The target is a PAAR domain-containing protein from an unclassified Massilia.

Target sequence: MPDRFYMTLGATTTAGGEVTSASSLTAIDGAAIALEGDTVSCPRCLSDGVIAPDGPRLDVAHEGRQYALDGDLCLCKCNPPPRLVAVQTRSGQRVEA

Starting minibinder: GPVRISFRLLLRIERYLIEKAKELGYEGKPLVEAKNFNGEDGEFEVLDPEPFREVVKAAEKEPKVRKEARELLRKLQ

Predicted complex (target, then binder):
């Protein structure tokens, strides 16, 4: 059972932002999965951010951009950066022992 | 019936498919739907076989992923 979930287009952050681009070819329930470096809006600091990986993960991208997971960072001007919040709990990675 | 693609095959070639899809005008359109995408396992359903086939054919030109591309093309026949 996964314990970190894939982030998709339109999902939110802890600062009320939203994932605004999703560059993978894969959808979950019609919403594309976002990758590292995809864009995120942030109404708290009024800057756009990018997704940066944080925390344990399986390397499934094979030299590519990593798939975004819940808890990853929105690197906008906020300090600390907001974290991504998944909208689904069906697909993800099992990263804890 | 629906064309199903294994996780390991898709992920080995995906970065080339993303690049070729962008070049072919499919940027922003997912080409597969995750039916089960957990950890190191997953099944993906091809949403639109003809655009996907076109993208895979473009990726076949890359020597590094030619084997994966050919396997995908066989599944789309």
């Amino acid at each position: 059972m996964p314990d970190r979930f894939y982030m998709t287009l339109g999902a939110t952050t802890t600062a009320g932002g939203e994932v605004t681009s999703a560059s993978s070819l894969t959808a979950i329930d019609g919403a594309a999965i976002a990758l590292e470096g995809d864009t995120v809006s942030c109404p708290r600091c009024l800057s756009d951010g990018v997704i940066a990986p944080d925390g344990p993960r399986l390397d499934v991208a094979h030299e590519g951009r990593q798939y975004a997971l819940d808890g990853d960072l929105c690197l906008c001007k906020c300090n600390p950066p907001p974290r991504l919040v998944a909208v689904q709990t069906r697909s993800g990675q099992r990263v804890e022992a | 019936g629906p064309v199903r693609i294994s996780f390991r095959l898709l992920l080995r070639i995906e970065r080339y498919l993303i690049e070729k899809a962008k070049e072919l005008g499919y940027e922003g359109k997912p080409l597969v739907e995750a039916k089960n995408f957990n950890g190191e396992d997953g099944e993906f359903e091809v949403l639109d076989p003809e655009p996907f086939r076109e993208v895979v054919k473009a990726a076949e030109k890359e020597p590094k992923v030619r084997k994966e591309a050919r396997e995908l093309l066989r599944k789309l026949q």

All structures and outcomes here are computed predictions, with no measured affinities behind them.

The first mutant of the binder, L31M+E33I, has much lower predicted affinity than the starting design. Originally, L31 packs against target L25 and pairs with its backbone, while E33 lies against target A27 and I28 and hydrogen-bonds to the backbone of target D29 and G30. Isoleucine cannot make side-chain hydrogen bonds, but the mutant cannot be placed reliably, so neither substitution can be singled out.

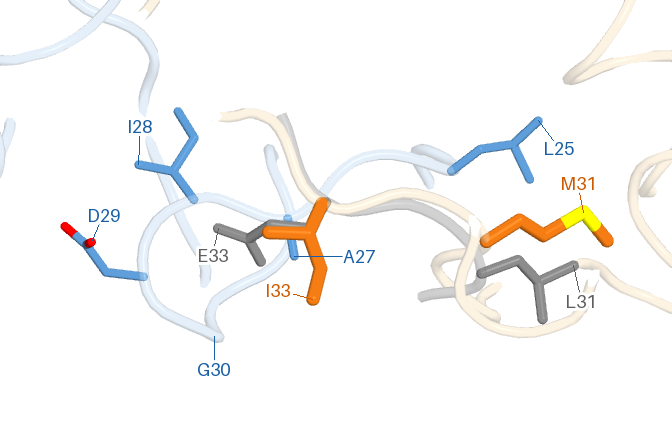
L31M+E33I near target L25, A27, I28, D29 and G30, with old side chains gray, new ones orange and target residues blue. Only one of the repeated predictions is pictured each time, with dashes for its possible hydrogen bonds; the discussion ignores those that don't recur across predictions.

With L10F+A58E, the modelled interface improves, and this mutant becomes the running best. In the first helix, L10 only grazes target T26, whereas F10 rests against target L25. Binder E14 also gains a hydrogen bond to that leucine's backbone, although binder L17 loses its packing there. Position 58 has no lasting target contact, so the larger hydrophobic side chain at position 10 is the likelier cause, though it is not tested alone.

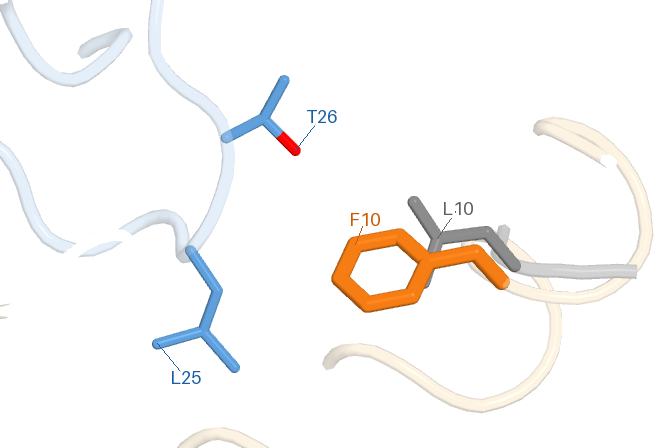
L10F beside target L25 and T26.

F10M+L11Q lowers predicted affinity relative to the new running best. M10 gives up the packing on target L25, and position 11 shifts from target Y67 to target V60 and H62. Binder E14 loses its new backbone bond as well. Poorer hydrophobic cover of the target leucine and tyrosine is a plausible reason, and either substitution could contribute.

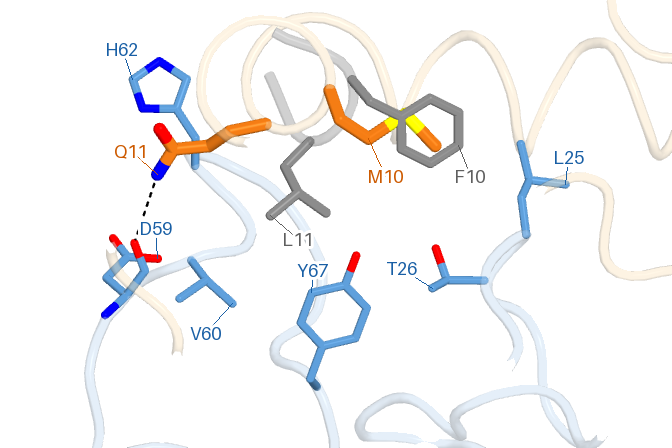
F10M+L11Q with target L25, T26, V60, H62 and Y67.

The modelled interface deteriorates with E33D+A34E, in the binder's second strand. D33 retains the hydrogen bonds to the backbone of target D29 and G30, and E34 still pairs with target A27. Extra negative charge near target D29 may be unfavorable, but binder K35 gains a salt bridge to that residue, so the contacts offer no clear explanation.

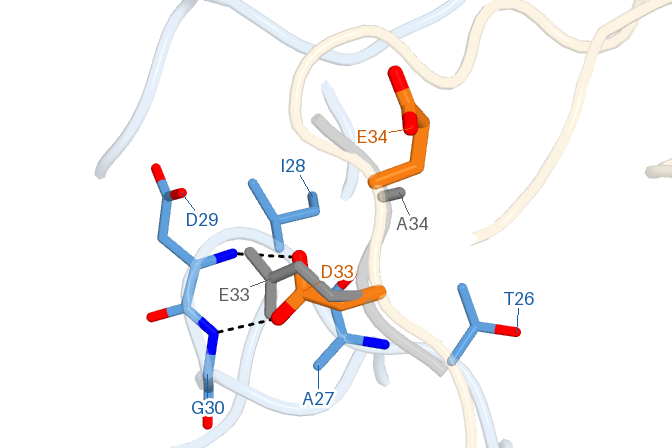
E33D+A34E alongside the target segment from T26 to G30.

L31I, in the loop leading into that strand, gives lower predicted affinity. Like leucine, isoleucine meets target L25 through both backbone and side chain. Around it, binder A21 and P30 move onto target L25 while binder F10 comes off. Branching close to the backbone may force a less favorable arrangement here.

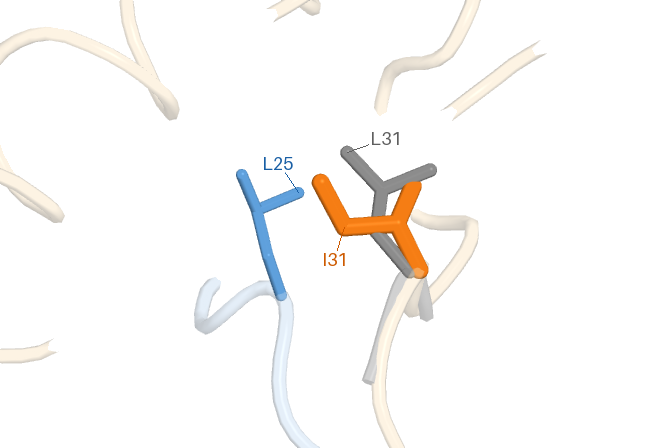
L31I next to target L25.

For F44Y, in the third strand, predicted affinity is much lower. Either ring packs against target T26, but the mutant loses contacts elsewhere: binder F10 with target L25, binder P30 with target A32, and the backbone hydrogen bond from binder F37 to target S91. The added hydroxyl may be hard to accommodate without disturbing the surrounding structure.

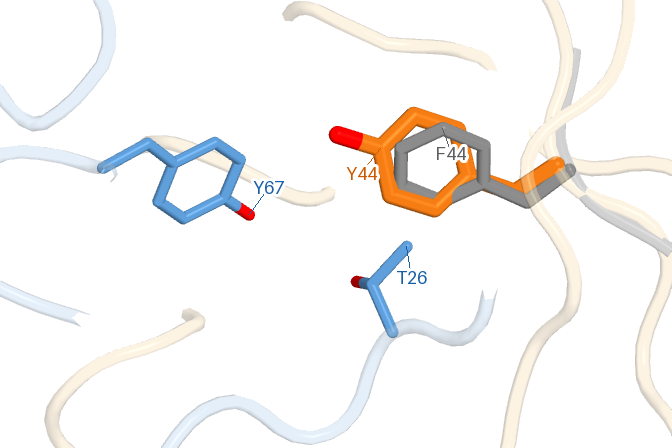
F44Y with target T26 and Y67.

I18L+N38Y makes the modelled interface deteriorate. Position 18, in the first helix, packs against target L25 with either side chain. Loop residue N38 only brushes the target, whereas Y38 lies along target R90, S91 and G92 and hydrogen-bonds to the arginine's backbone. These added contacts do not account for the decline, which could stem from either substitution.

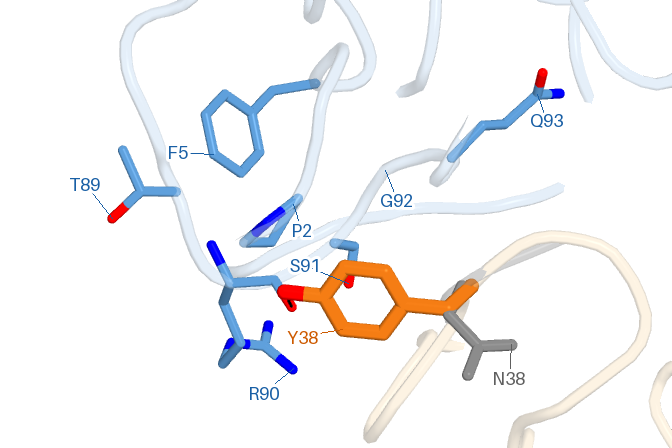
N38Y among target P2, F5, R90, S91 and G92.

R53I leaves predicted affinity essentially unchanged and is not carried forward. Neither arginine nor isoleucine at this position in the second helix stays in contact with the target. A backbone hydrogen bond appears between binder G39 and target G92, without evident benefit.

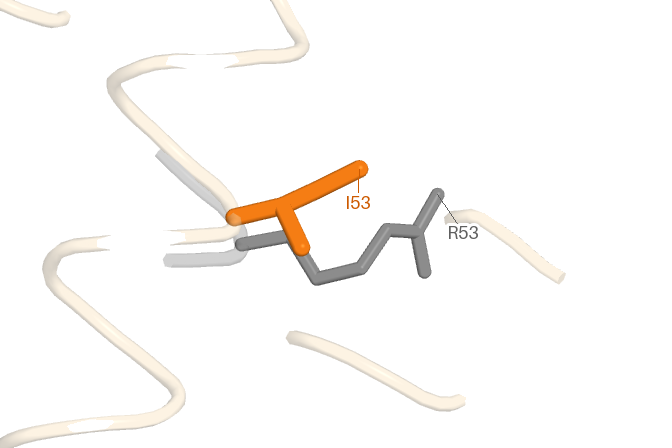
R53I, with no target residue close enough to be drawn.

Predicted affinity is far lower for I18S+F37K. In the running best, I18 touches target L25, and loop residue F37 nestles against target Y6, I33 and Y67 while its backbone bonds to target S91 and G92. The mutant has no dependable modelled position on the target. Both substitutions put polar side chains at hydrophobic contacts, so either could be responsible.

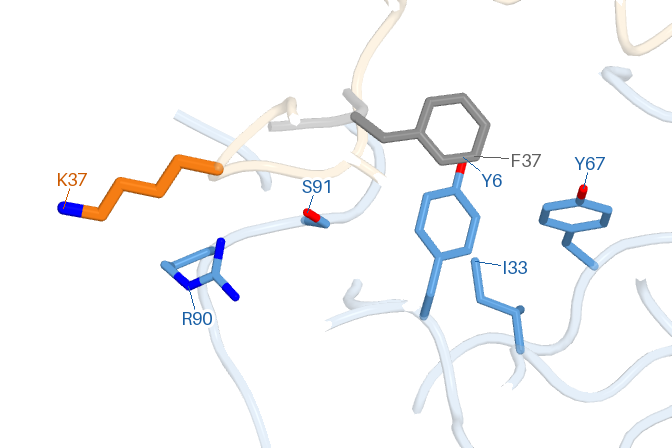
F37K laid onto the earlier design's pose, with target Y6, I33, Y67, R90 and S91.

With F37N alone, the modelled interface deteriorates sharply. Asparagine keeps the backbone pairing with target G92 but leaves target Y6, I33 and Y67, instead touching target R90 and hydrogen-bonding to its backbone. This suggests that a new polar contact cannot replace a ring seated among aromatic and aliphatic side chains.

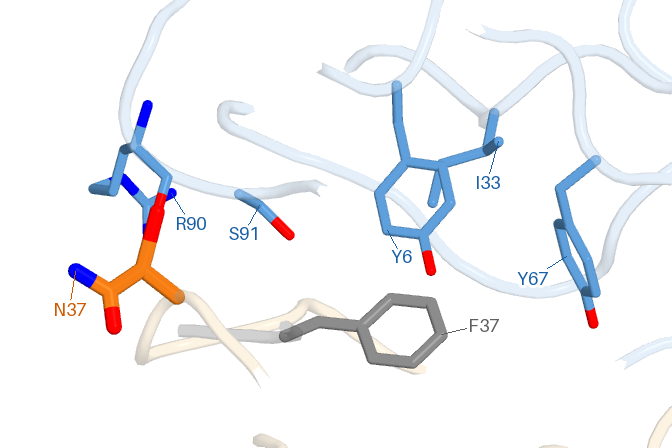
F37N with target Y6, I33, Y67, R90 and S91.

The mutant L17V+F37L has lower predicted affinity. Position 17 only skims target L25 before and after. L37 preserves the backbone bonds to target S91 and G92 and still reaches target Y6, but no longer target I33 or Y67. Leucine seems to fill the ring's site only in part, although an effect of L17V cannot be excluded.

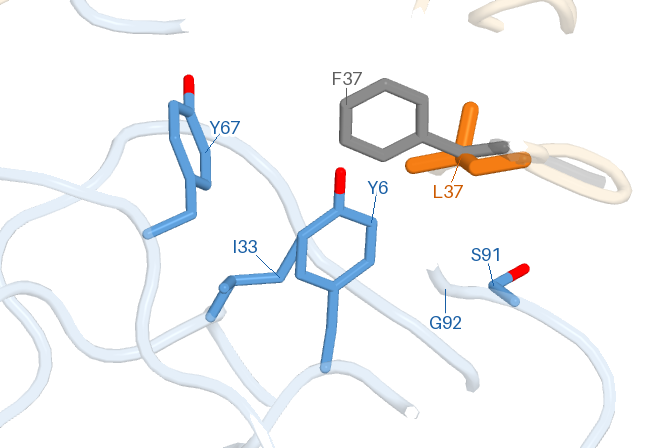
F37L with target Y6, I33, Y67, S91 and G92.

E14Y+V32Y brings much lower predicted affinity. E14 hydrogen-bonds to target Y67 and the backbone of target L25, whereas Y14 merely packs against target L35 and Y67. Y32 keeps valine's strand pairing and adds a hydrogen bond to target T26, but binder F10, L11 and F44 all lose packing. The missing glutamate bonds and crowding by the bulky rings may both matter.

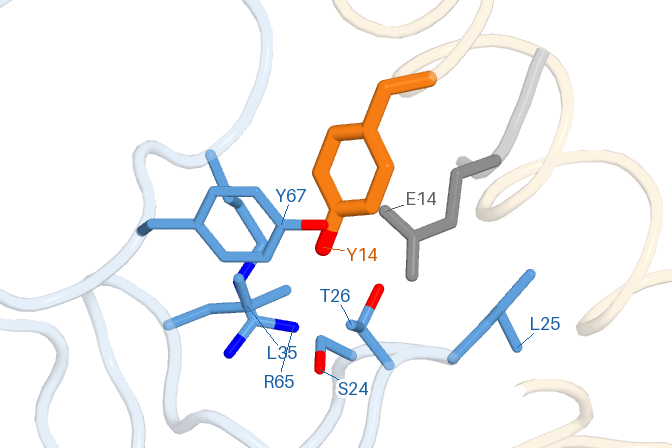
E14Y among target L25, T26, L35 and Y67.

The modelled interface deteriorates severely with F37P. Proline makes only glancing contact with target R90 and S91, losing both the packing on target Y6, I33 and Y67 and the backbone hydrogen bonds. It has no aromatic ring or amide hydrogen and restricts the backbone, which probably makes it a poor match for this loop position.

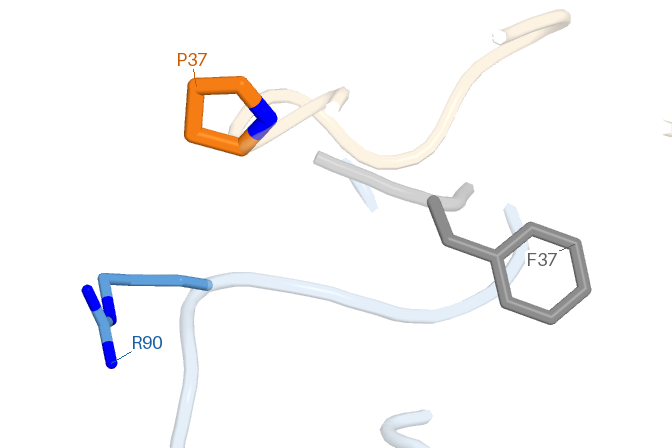
F37P near target R90, with the old binder laid onto the new pose.

Predicted affinity is higher with L31F, which joins L10F+A58E in the running best. F31 keeps leucine's backbone bond and packing with target L25. Elsewhere, binder R15 gains contact with target G64, binder N38 bonds to the backbone of target R90, and binder E33 shifts from target I28 to A27, while binder F10 and P30 lose some packing. The benefit may come from this broader adjustment more than from the ring's own contact.

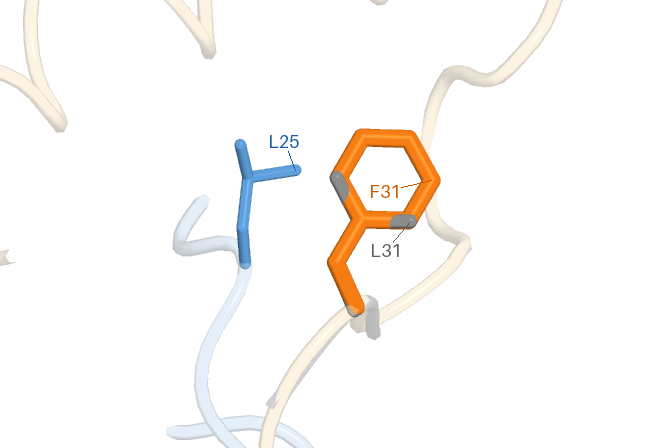
L31F next to target L25.

F31A makes no appreciable difference to predicted affinity, and the running best keeps F31. Alanine loses the side-chain packing on target L25 but retains the backbone hydrogen bond. Bulk therefore seems dispensable at position 31, and the earlier isoleucine result more likely reflects shape than size.

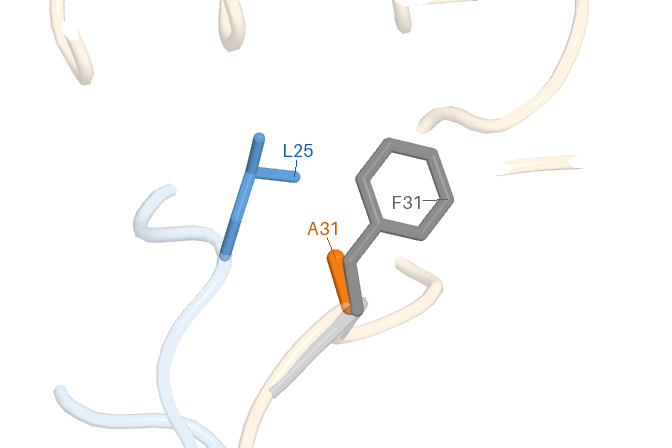
F31A next to target L25.

P30W, one residue earlier in the loop, lowers predicted affinity. Proline touches target A27, whereas tryptophan also spreads over target L25, G30 and A32. However, the contacts that binder R15, E33 and N38 gained with L31F disappear. Proline's rigidity may help position the neighboring strand in a way that extra surface does not replace.

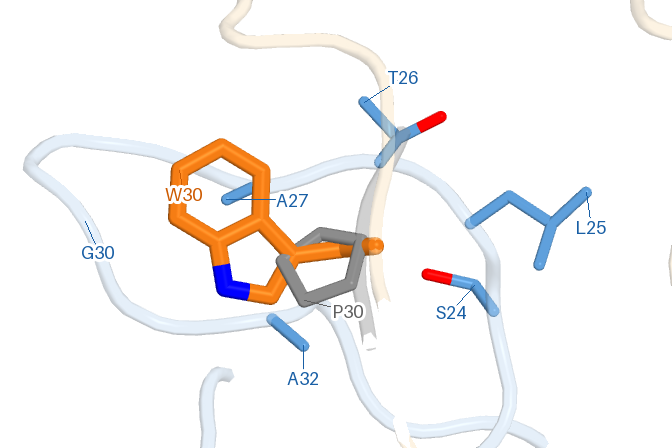
P30W with target L25, A27, G30 and A32.

When N38Y is made on its own, the modelled interface deteriorates. In the current running best, N38 touches target P2 and hydrogen-bonds to the backbone of target R90 and G92. Tyrosine instead bonds to the backbone of target M1 and packs against target M1, P2 and R94. The compact amide appears better suited to securing this loop, perhaps because it fits without rearranging its neighbors.

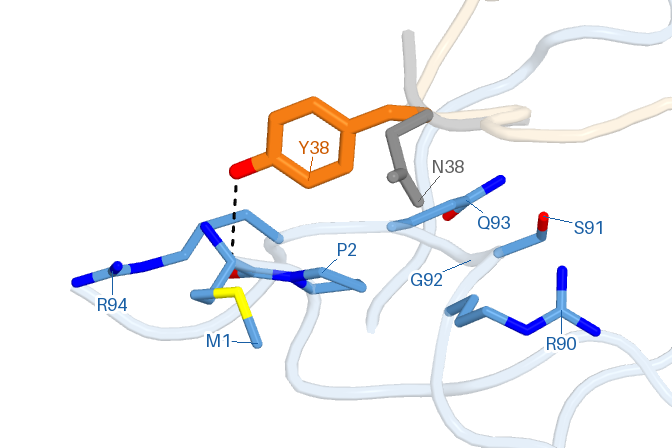
N38Y among target M1, P2, R90, G92 and R94.

L11F gives much lower predicted affinity. Phenylalanine keeps leucine's contact with target Y67 and adds target V60, but binder R12 loses target H62 and binder E14 loses its hydrogen bond to target T26. Binder E33 also comes close to the like-charged target D29. The larger ring may push the first helix out of its preferred position.

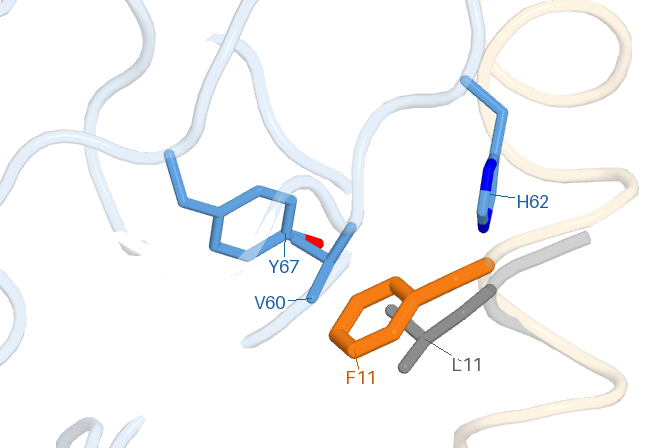
L11F with target V60, H62 and Y67.

The best design overall is L10F+L31F+A58E, with much higher predicted affinity than the starting design and a confidently modelled interface.

Final sequence: GPVRISFRLFLRIERYLIEKAKELGYEGKPFVEAKNFNGEDGEFEVLDPEPFREVVKEAEKEPKVRKEARELLRKLQ

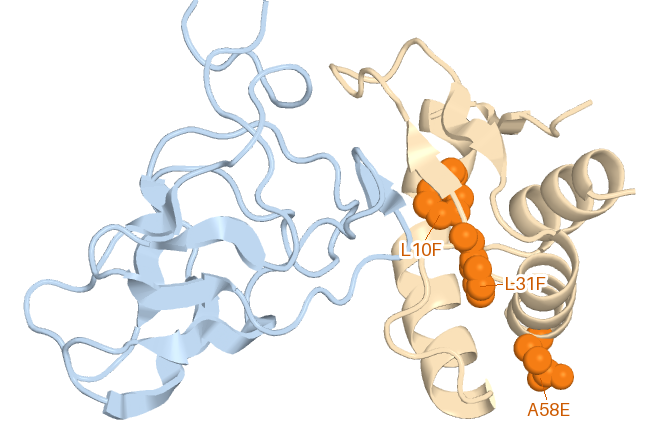
The whole final complex, with the target pale blue, the binder pale orange and the side chains of L10F+L31F+A58E as orange spheres.

The predictions favor a binder whose backbone at positions 31, 32 and 34 pairs with target L25 and A27, followed by a loop that sets phenylalanine 37 against target Y6, I33 and Y67. Asparagine at binder position 38 ties that loop to the backbone of target R90 and G92. Around the binder's paired strand, they favor proline at 30, phenylalanine or alanine at 31, and phenylalanine over tyrosine at 44, against target T26. On the first helix, leucine suits position 11, against target Y67. Evidence from paired substitutions alone also supports binder F10, hydrophobic I18 against target L25, and the hydrogen-bonding binder glutamates E14 and E33.

The predictions disfavor polar residues or proline at binder position 37, isoleucine at 31, and the large aromatics tried at 11, 30 and 38. Those larger side chains often touch more of the target while lowering predicted affinity, so a new contact should be weighed against what it displaces.